Interviewer: The target is a STAS/SEC14 domain-containing protein from Polyangium.

Its sequence is: MRVGGHDIDVETPDLLILRIRREIFPADAEAFGAAMKAQTRGGTAFILSLIEGEIAMSATSRKAFIEAMRGIPRLVNAVVGASFGSRVLAQLVATAARVLARTGFDLAFFDDEPSARAWLRAQGCVACGAPSGPDRSSGLS

The starting minibinder is: MDLKELLKEMKEKIKKSPDNPEARIKGAALVAFAFMFADDDEEEELNELIEEISEEELKEGSKIVEEFGLSEEEIKKLAEKLLEE

Folding the sequences together gives this model.
């Protein structure tokens, strides 16, 4: 699903995927927050953020984004492809969310999607887990 | 002192004492605070201070802001204290 210059996708049961390409406007921030709330299961939203280029947020956009996270008990955000500037921005958003929105915010940066998914799996994300296992030998059920 | 002047003063303090890790951590804390409350009027000064701070220093400064659990006004007062040597 396209939102502004970005994409929002869901991998059932519990993964939200954000493709972020450029500036996050206030309406984009509101849509991201609504998606995060919709994917909060058991109090946690698991997010894979795929950064394509330099991201930016105006003062208005970051205030909208922080407000949109209010009420989410925990966010777990794995970020792929962030430049130095984008990592700084993400860290500042995480701090603001913890202080102002009182959201538990876990944030980690990765060079590739497989590593980010492995980390999300370790944090409890089911969609990032291996299939029901390698049990090919269970035979007939 | 208003937030714009605090950002300017901290940037100058860091540039005068580039090897002072305490000043850089205080600058990082001010960045984290300012990010939450700055409007368009302070954005240039905020971005200029960010350029003086390493990613590791930002992490440490952000912990300071997170541990306060304070109101906006209390955070502003602490930011002013962080400028004191």
């Amino acid at each position: 699903m396209r939102v502004g210059g970005h994409d929002i996708d869901v991998e059932t049961p519990d993964l939200l995927i954000l493709r972020i390409r450029r500036e996050i406007f206030p309406a984009d921030a509101e849509a991201f927050g609504a998606a995060m709330k919709a994917q909060t299961r058991g109090g946690t939203a698991f997010i894979l953020s795929l950064i394509e280029g330099e991201i930016a947020m105006s003062a208005t956009s970051r205030k909208a984004f922080i407000e949109a996270m209010r009420g989410i008990p925990r966010l777990v955000n794995a970020v792929v492809g962030a430049s130095f500037g984008s990592r700084v921005l993400a860290q500042l958003v995480a701090t603001a969310a913890r202080v102002l929105a009182r959201t538990g915010f876990d944030l980690a940066f990765f060079d590739d999607e497989p590593s980010a998914r492995a980390w999300l799996r370790a944090q409890g994300c089911v969609a990032c887990g291996a299939p029901s296992g390698p049990d090919r030998s269970s035979g007939l059920s | 002192m208003d937030l714009k002047e605090l950002l300017k003063e901290m940037k100058e303090k860091i540039k005068k004492s580039p090897d002072n890790p305490e000043a850089r951590i205080k600058g990082a804390a001010l960045v984290a605070f300012a990010f939450m409350f700055a409007d368009d009027d302070e954005e240039e000064e905020l971005n200029e201070l960010i350029e003086e701070i390493s990613e590791e220093e930002l992490k440490e400064g952000s912990k300071i802001v997170e541990e306060f659990g304070l109101s906006e006004e209390e955070i502003k007062k602490l930011a002013e204290k962080l400028l004191e040597e």

All structures and outcomes here are computed predictions, with no binding measurements behind them.

The first step is F37K/E55L. Binder Phe37 rests on target Leu100, while binder Glu55 lies against target Phe84 and forms a salt bridge with Arg87. Would these mutations make the binder better?

Designer: Probably not; it looks worse, so the starting design remains the template, the best so far, on which each step builds. Lys37 only grazes target Lys63. Leu55 packs against target Phe84, Arg87 and Val88, but cannot pair with the arginine's charge. Losing either that bridge or the Leu100 contact could be responsible.

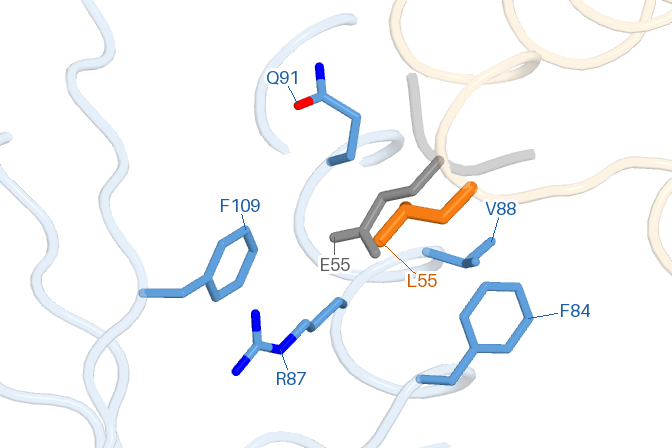
E55L beside target Phe84, Arg87, Val88 and Gln91, with the old side chain gray, the new one orange and target residues blue. Dashes in these pictures mark polar contacts in a single prediction; the text counts only contacts that most of the models share.

Interviewer: The backbone of binder Ala38 hydrogen-bonds to target Arg62, and binder Asp39 brushes target Ala59 and Lys63. What does A38D/D39Q do to affinity?

Designer: It is predicted to reduce it. Asp38 gains a salt bridge to target Arg62 and a backbone hydrogen bond to Lys63, while Gln39 stays peripheral. Binder Glu43 loses its own bridge to Arg62, so the new acid may merely displace an existing partner.

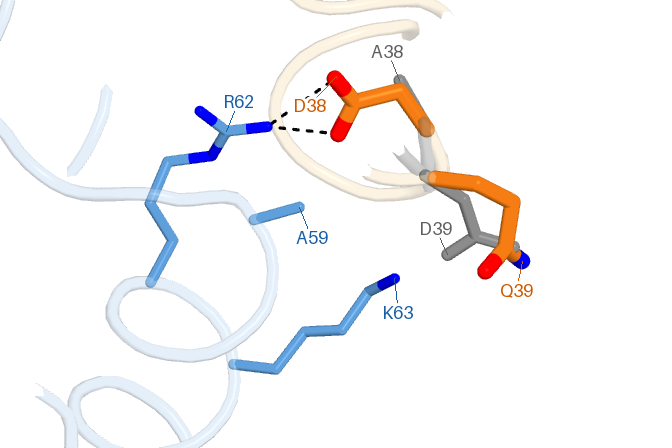
A38D/D39Q with target Ala59, Arg62 and Lys63.

Interviewer: Characterise the outcome of F37E/E43W, which replaces the ring on target Leu100 and the acid paired with target Arg62.

Designer: Essentially unchanged predicted binding, and the template stays. Glu37 makes little contact, but Trp43 spreads over target Ser58, Ala59 and Arg62 and hydrogen-bonds to the Met57 backbone. That packing may offset what is lost.

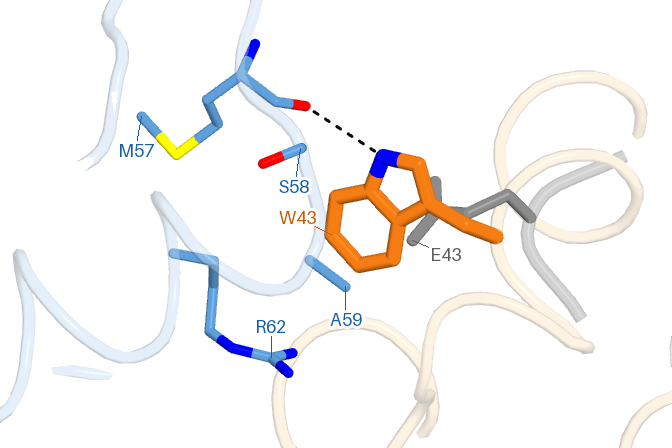
E43W with target Met57, Ser58, Ala59 and Arg62.

Interviewer: Binder Leu58 sits against target Val88, Gln91 and Leu92, while binder Leu70, in a loop, has no lasting target contact. Would L58I/L70G help?

Designer: Probably, yes, and this becomes the template. Ile58 keeps the hydrophobic Val88 and Leu92 but leaves Gln91, Gly70 stays off the target, and binder Glu66 loses its packing against target Val99. The contacts do not explain the gain. Isoleucine may fit better, or glycine may relax the loop.

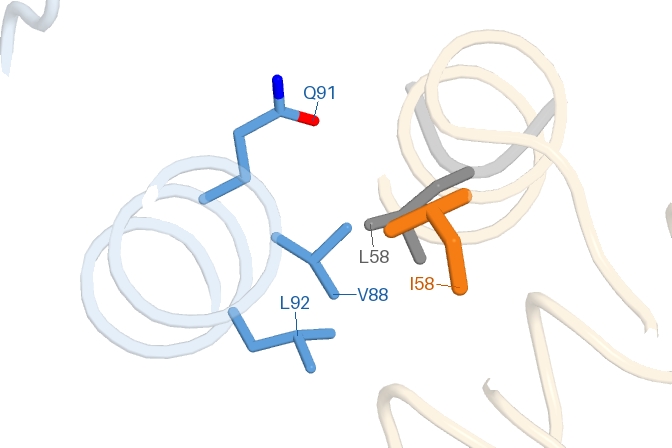
L58I with target Val88, Gln91 and Leu92.

Interviewer: Binder Ala34 skims target Arg62. Binder Glu66 hydrogen-bonds to target Thr95 and pairs with Arg98. How does A34R/E66W affect affinity?

Designer: It reduces it sharply in the prediction. Arg34 finds no stable partner, and Trp66 leans on Arg98 without either polar bond. Binder Val31 also comes off target Leu92. These losses seem to outweigh new hydrogen bonds from binder Asp40 to target Ala59 and Thr60.

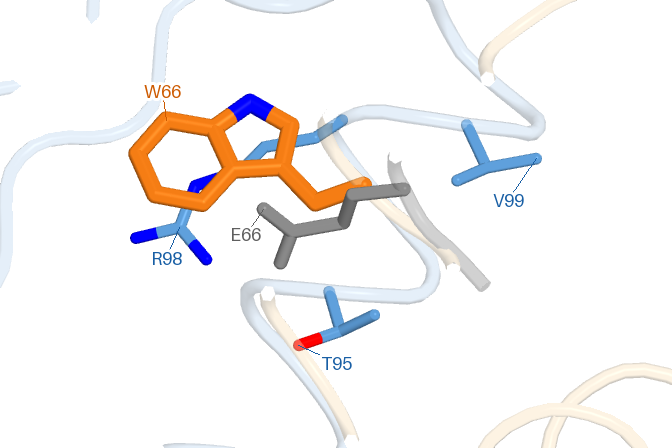
E66W with target Thr95, Arg98 and Val99.

Interviewer: Binder Asp39 lightly touches target Ala59 and Lys63, as binder Lys59 does target Gln91. Describe the outcome of D39Y/K59Q.

Designer: About the same modelled binding, so neither mutation is kept. Tyr39 remains marginal, while Gln59 packs and hydrogen-bonds with Gln91. Binder Phe37 and Asp40 gain hydrogen bonds too, but binder Ile58 slips off target Val88. Exposed hydrogen bonds compete with water, which may limit their value.

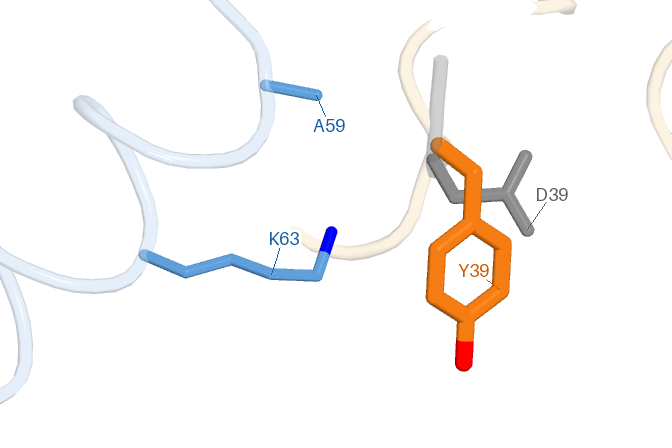
D39Y with target Ala59 and Lys63.

Interviewer: In this template, binder Ala38 only brushes target Ala59, Arg62 and Lys63, and binder Leu46 just reaches Arg62. Would A38E/L46Y be an improvement?

Designer: Probably not; it looks worse. Both new side chains pack against Arg62, and Glu38 adds a salt bridge to it and a backbone hydrogen bond to Lys63. Binder Glu43 again loses its bridge, suggesting that an acid at position 38 competes for the same arginine.

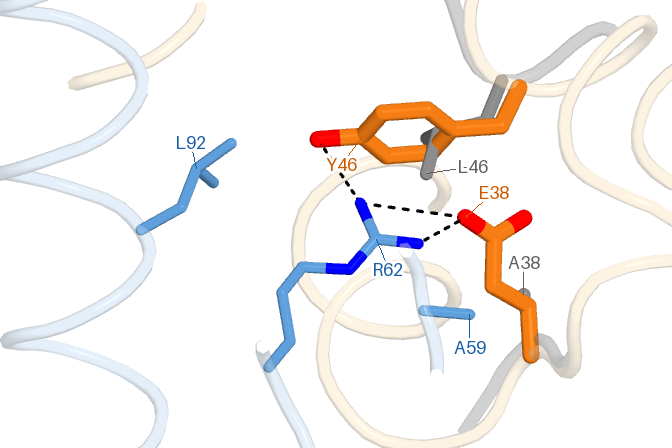
A38E/L46Y with target Ala59, Arg62 and Leu92.

Interviewer: I53M/S71A changes two binder loop residues. Ile53 grazes target Phe84, and Ser71 has no regular target partner. What happens to affinity?

Designer: The prediction leaves it about where it is, and the template stands. Met53 also only grazes Phe84, and Ala71 stays unengaged, so the interface probably feels little difference.

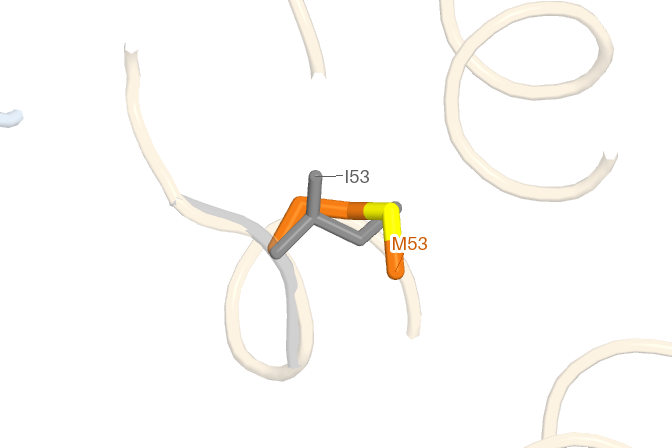
I53M, with no target residue near enough to be drawn.

Interviewer: Binder Ser54, in a loop, is at the edge of target Phe84, and binder Lys59 at the edge of target Gln91. Characterise the result of S54F/K59S.

Designer: Impaired binding, as modelled. Phe54 finds no steady hold, and Ser59 scarcely meets Gln91. The contacts say little about why. Serine often caps the start of a helix but is less favorable within one, so either mutation might unsettle helix 4.

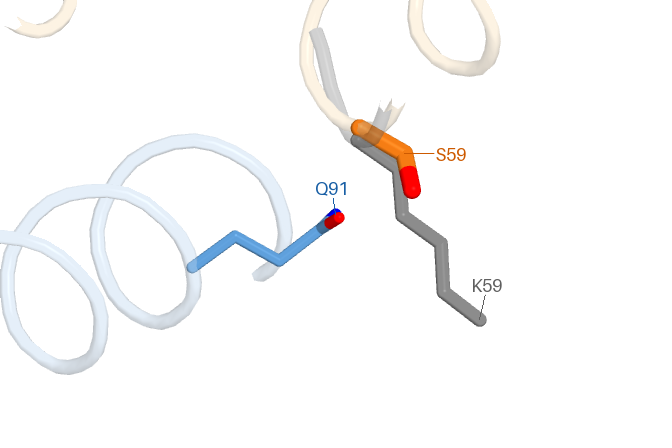
K59S with target Gln91.

Interviewer: On helix 2, binder Phe35 nestles among target Arg62, Leu89, Leu92 and Val93, and binder Met36 covers target Ala96, Val99 and Leu100. Would F35W/M36F make the binder better?

Designer: Probably not; it comes out worse. Trp35 retains the backbone hydrogen bond to Arg62 and reaches target Met57 and Ala96, but gives up Leu89. Phe36 keeps Leu100 while trading Ala96 and Val99 for target Lys63 and Ile66. The bulkier pair seems to match this hydrophobic surface less well.

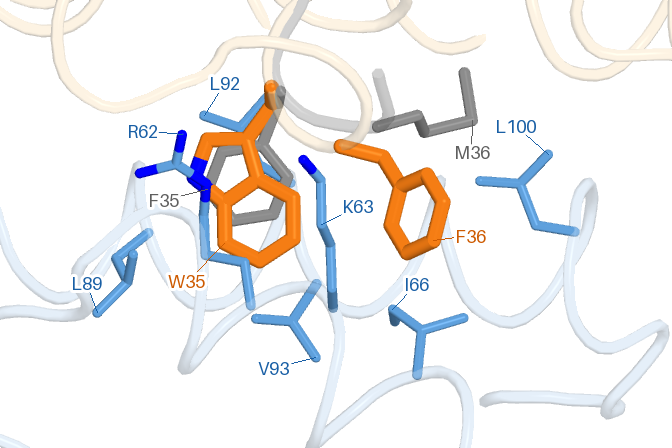
F35W/M36F with target Arg62, Lys63, Ile66, Leu89, Leu92, Val93 and Leu100.

Interviewer: Binder Ala32 sits just against target Leu92 and Thr95. Binder Glu43 bridges to target Arg62 and hydrogen-bonds to the Ala59 backbone. What does A32L/E43Q do to affinity?

Designer: It is expected to reduce it greatly. Gln43 offers Arg62 a hydrogen bond but no opposite charge. Leu32 presses on Leu92 and Thr95, while binder Val31 loses Leu92 and binder Glu66 loses its hydrogen bond to Thr95. The leucine may be crowding out those neighbors.

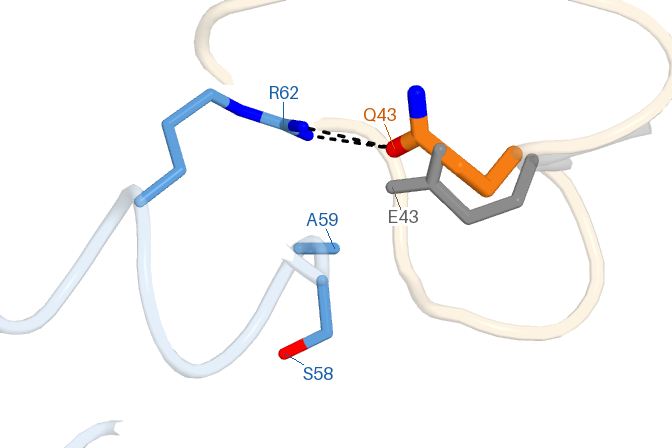
E43Q with target Ser58, Ala59 and Arg62.

Interviewer: Binder Ala34 and Ala38 both skim target Arg62, and the latter also target Ala59 and Lys63. How would you describe binding after A34E/A38K?

Designer: Severely impaired, in the prediction. Neither new side chain engages the target firmly, and binder Phe35 loses its backbone hydrogen bond to Arg62. Small residues may be what lets this backbone approach, and lysine also brings positive charge toward an already positive patch.

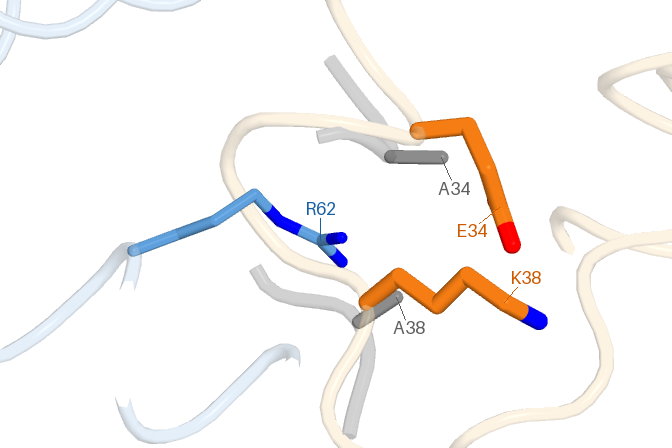
A34E/A38K with target Arg62.

Interviewer: A34E/D40E changes that same alanine near target Arg62, along with binder Asp40, which brushes target Ser58 and Ala59 from helix 3. Would it help?

Designer: Probably not; it looks worse. Glu40 hydrogen-bonds to the backbone and side chain of target Thr60, and binder Ile50 picks up target Leu92, yet Glu34 again lacks a target partner. Suspicion falls on a long, charged residue at 34, though that mutation is not isolated.

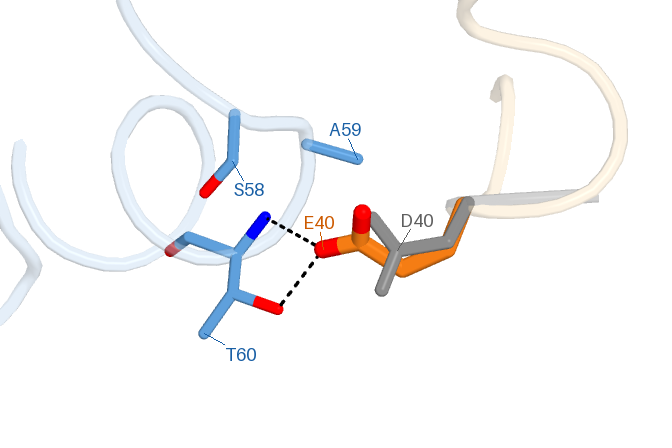
D40E with target Ser58, Ala59 and Thr60.

Interviewer: Binder Val31 rests on target Leu92. Binder Glu55 lies against target Phe84, pairs with Arg87 and hydrogen-bonds to Gln91. What does V31D/E55A do to affinity?

Designer: Computed affinity falls steeply. Asp31 hardly meets Leu92, and Ala55 touches target Arg87 and Val88 without polar bonds. Some packing appears elsewhere, but binder Ile58 loses Val88 and binder Glu66 loses target Thr95. A charge facing leucine and a missing salt bridge are both plausible causes.

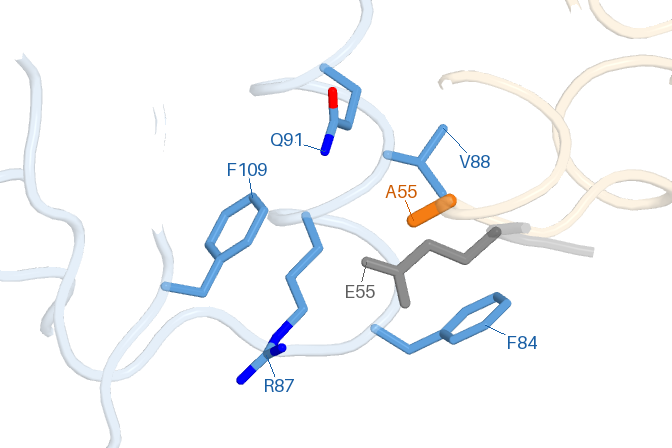
E55A with target Phe84, Arg87, Val88 and Gln91.

Interviewer: V31I/L82Y replaces the same valine on target Leu92, plus binder Leu82, which has no consistent target contact from helix 5. Characterise the outcome.

Designer: Improved predicted binding, making this the template. Ile31 stays on Leu92, and Tyr82 remains off the target. Binder Asp40 gains a hydrogen bond to the backbone of target Ala59, and binder Glu66 regains target Val99. Isoleucine's extra carbon may fill the space better, though Tyr82 could contribute indirectly.

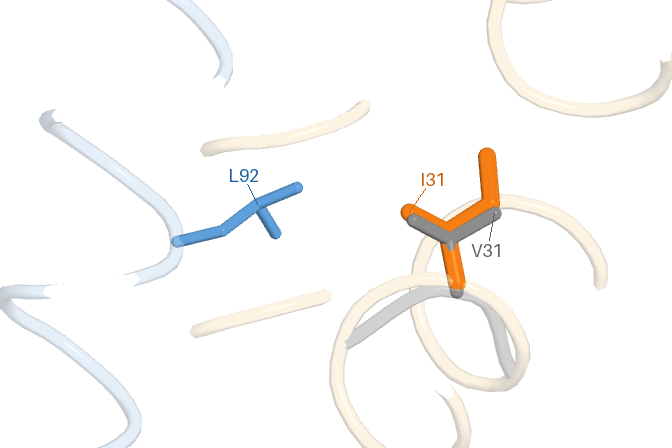
V31I with target Leu92.

Interviewer: Binder Ala32 makes glancing contact with target Leu92 and Thr95, and binder Ile53 with target Phe84. Would A32V/I53S make the binder better?

Designer: Probably not; it appears worse, although Val32 packs against Leu92 and binder Ser62 gains a hydrogen bond to Thr95. Ser53 still only grazes Phe84. The contacts give no clear cause. Position 32 may have little room, or serine may weaken the binder's own packing.

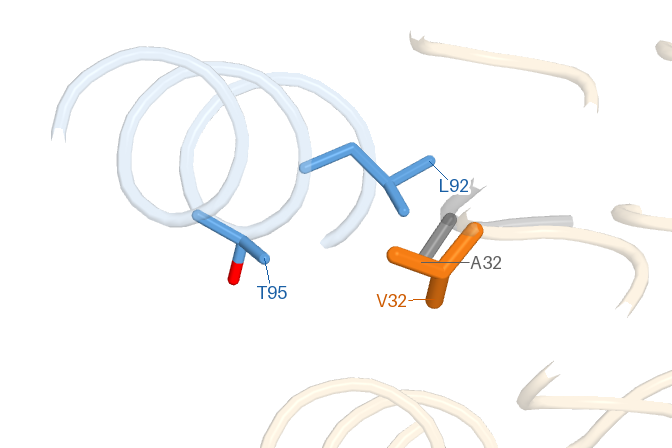
A32V with target Leu92 and Thr95.

Interviewer: Binder Glu43 pairs with target Arg62, and binder Ile75, on helix 5, leans on target Val99. What does E43D/I75L do to affinity?

Designer: It leaves predicted affinity much the same, so the template stays. Asp43 preserves the salt bridge and hydrogen-bonds to the backbone of target Ala59, as binder Asp40 now does to that of target Thr60. Neither Leu75 nor binder Glu66 holds Val99, so gains and losses may cancel.

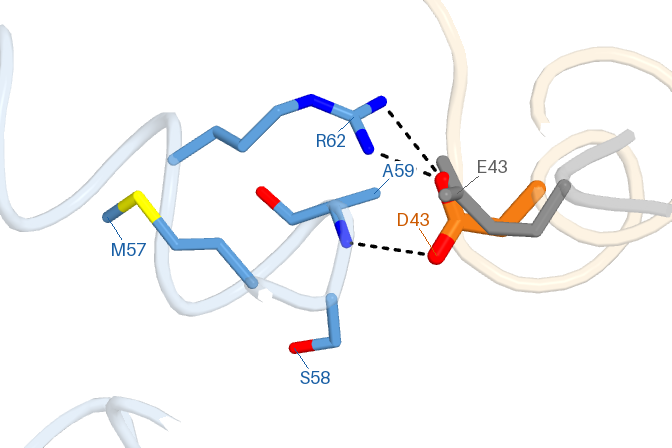
E43D with target Met57, Ser58, Ala59 and Arg62.

Interviewer: Which design comes out best overall?

Designer: The one carrying V31I/L58I/L70G/L82Y, which has a confidently modelled interface and is predicted to bind better than the start.

Its sequence is: MDLKELLKEMKEKIKKSPDNPEARIKGAALIAFAFMFADDDEEEELNELIEEISEEEIKEGSKIVEEFGGSEEEIKKLAEKYLEE

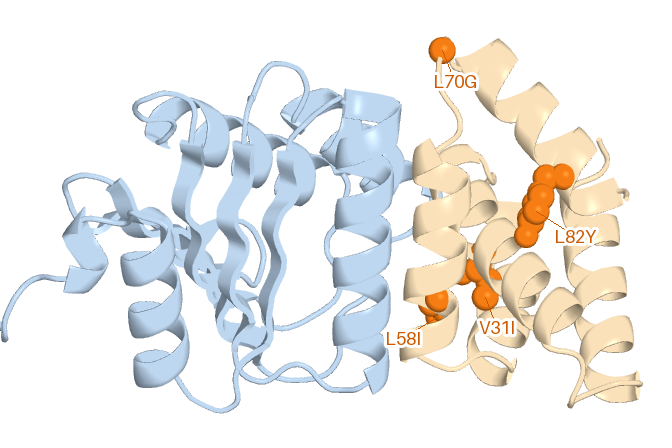
The whole final complex, with the target pale blue, the binder pale orange and side chains that differ from the start as orange spheres.

Interviewer: What does this target want from a binder?

Designer: The predictions favor closely fitted hydrophobic side chains along the target's helical surface from Val88 to Leu100. The binder supplies Ile31 and Ile58 around target Leu92, an aromatic Phe35 in the middle, and Met36, Phe37 and Ile75 toward target Val99 and Leu100. They also favor acids facing the surrounding arginines: binder Glu55 for target Arg87, Glu66 for Arg98, and Glu43 for Arg62. Position 43 has some latitude, since designs with aspartate or tryptophan there hold level.

Because the mutations come in pairs, verdicts on single positions are inferences. Even so, the predictions favor keeping alanine at binder positions 32, 34 and 38. They argue against a charge at 31, larger rings at 35 and 36 together, and removing the acids at 55 or 66. Above all, they give little reward to a new contact that displaces an existing one.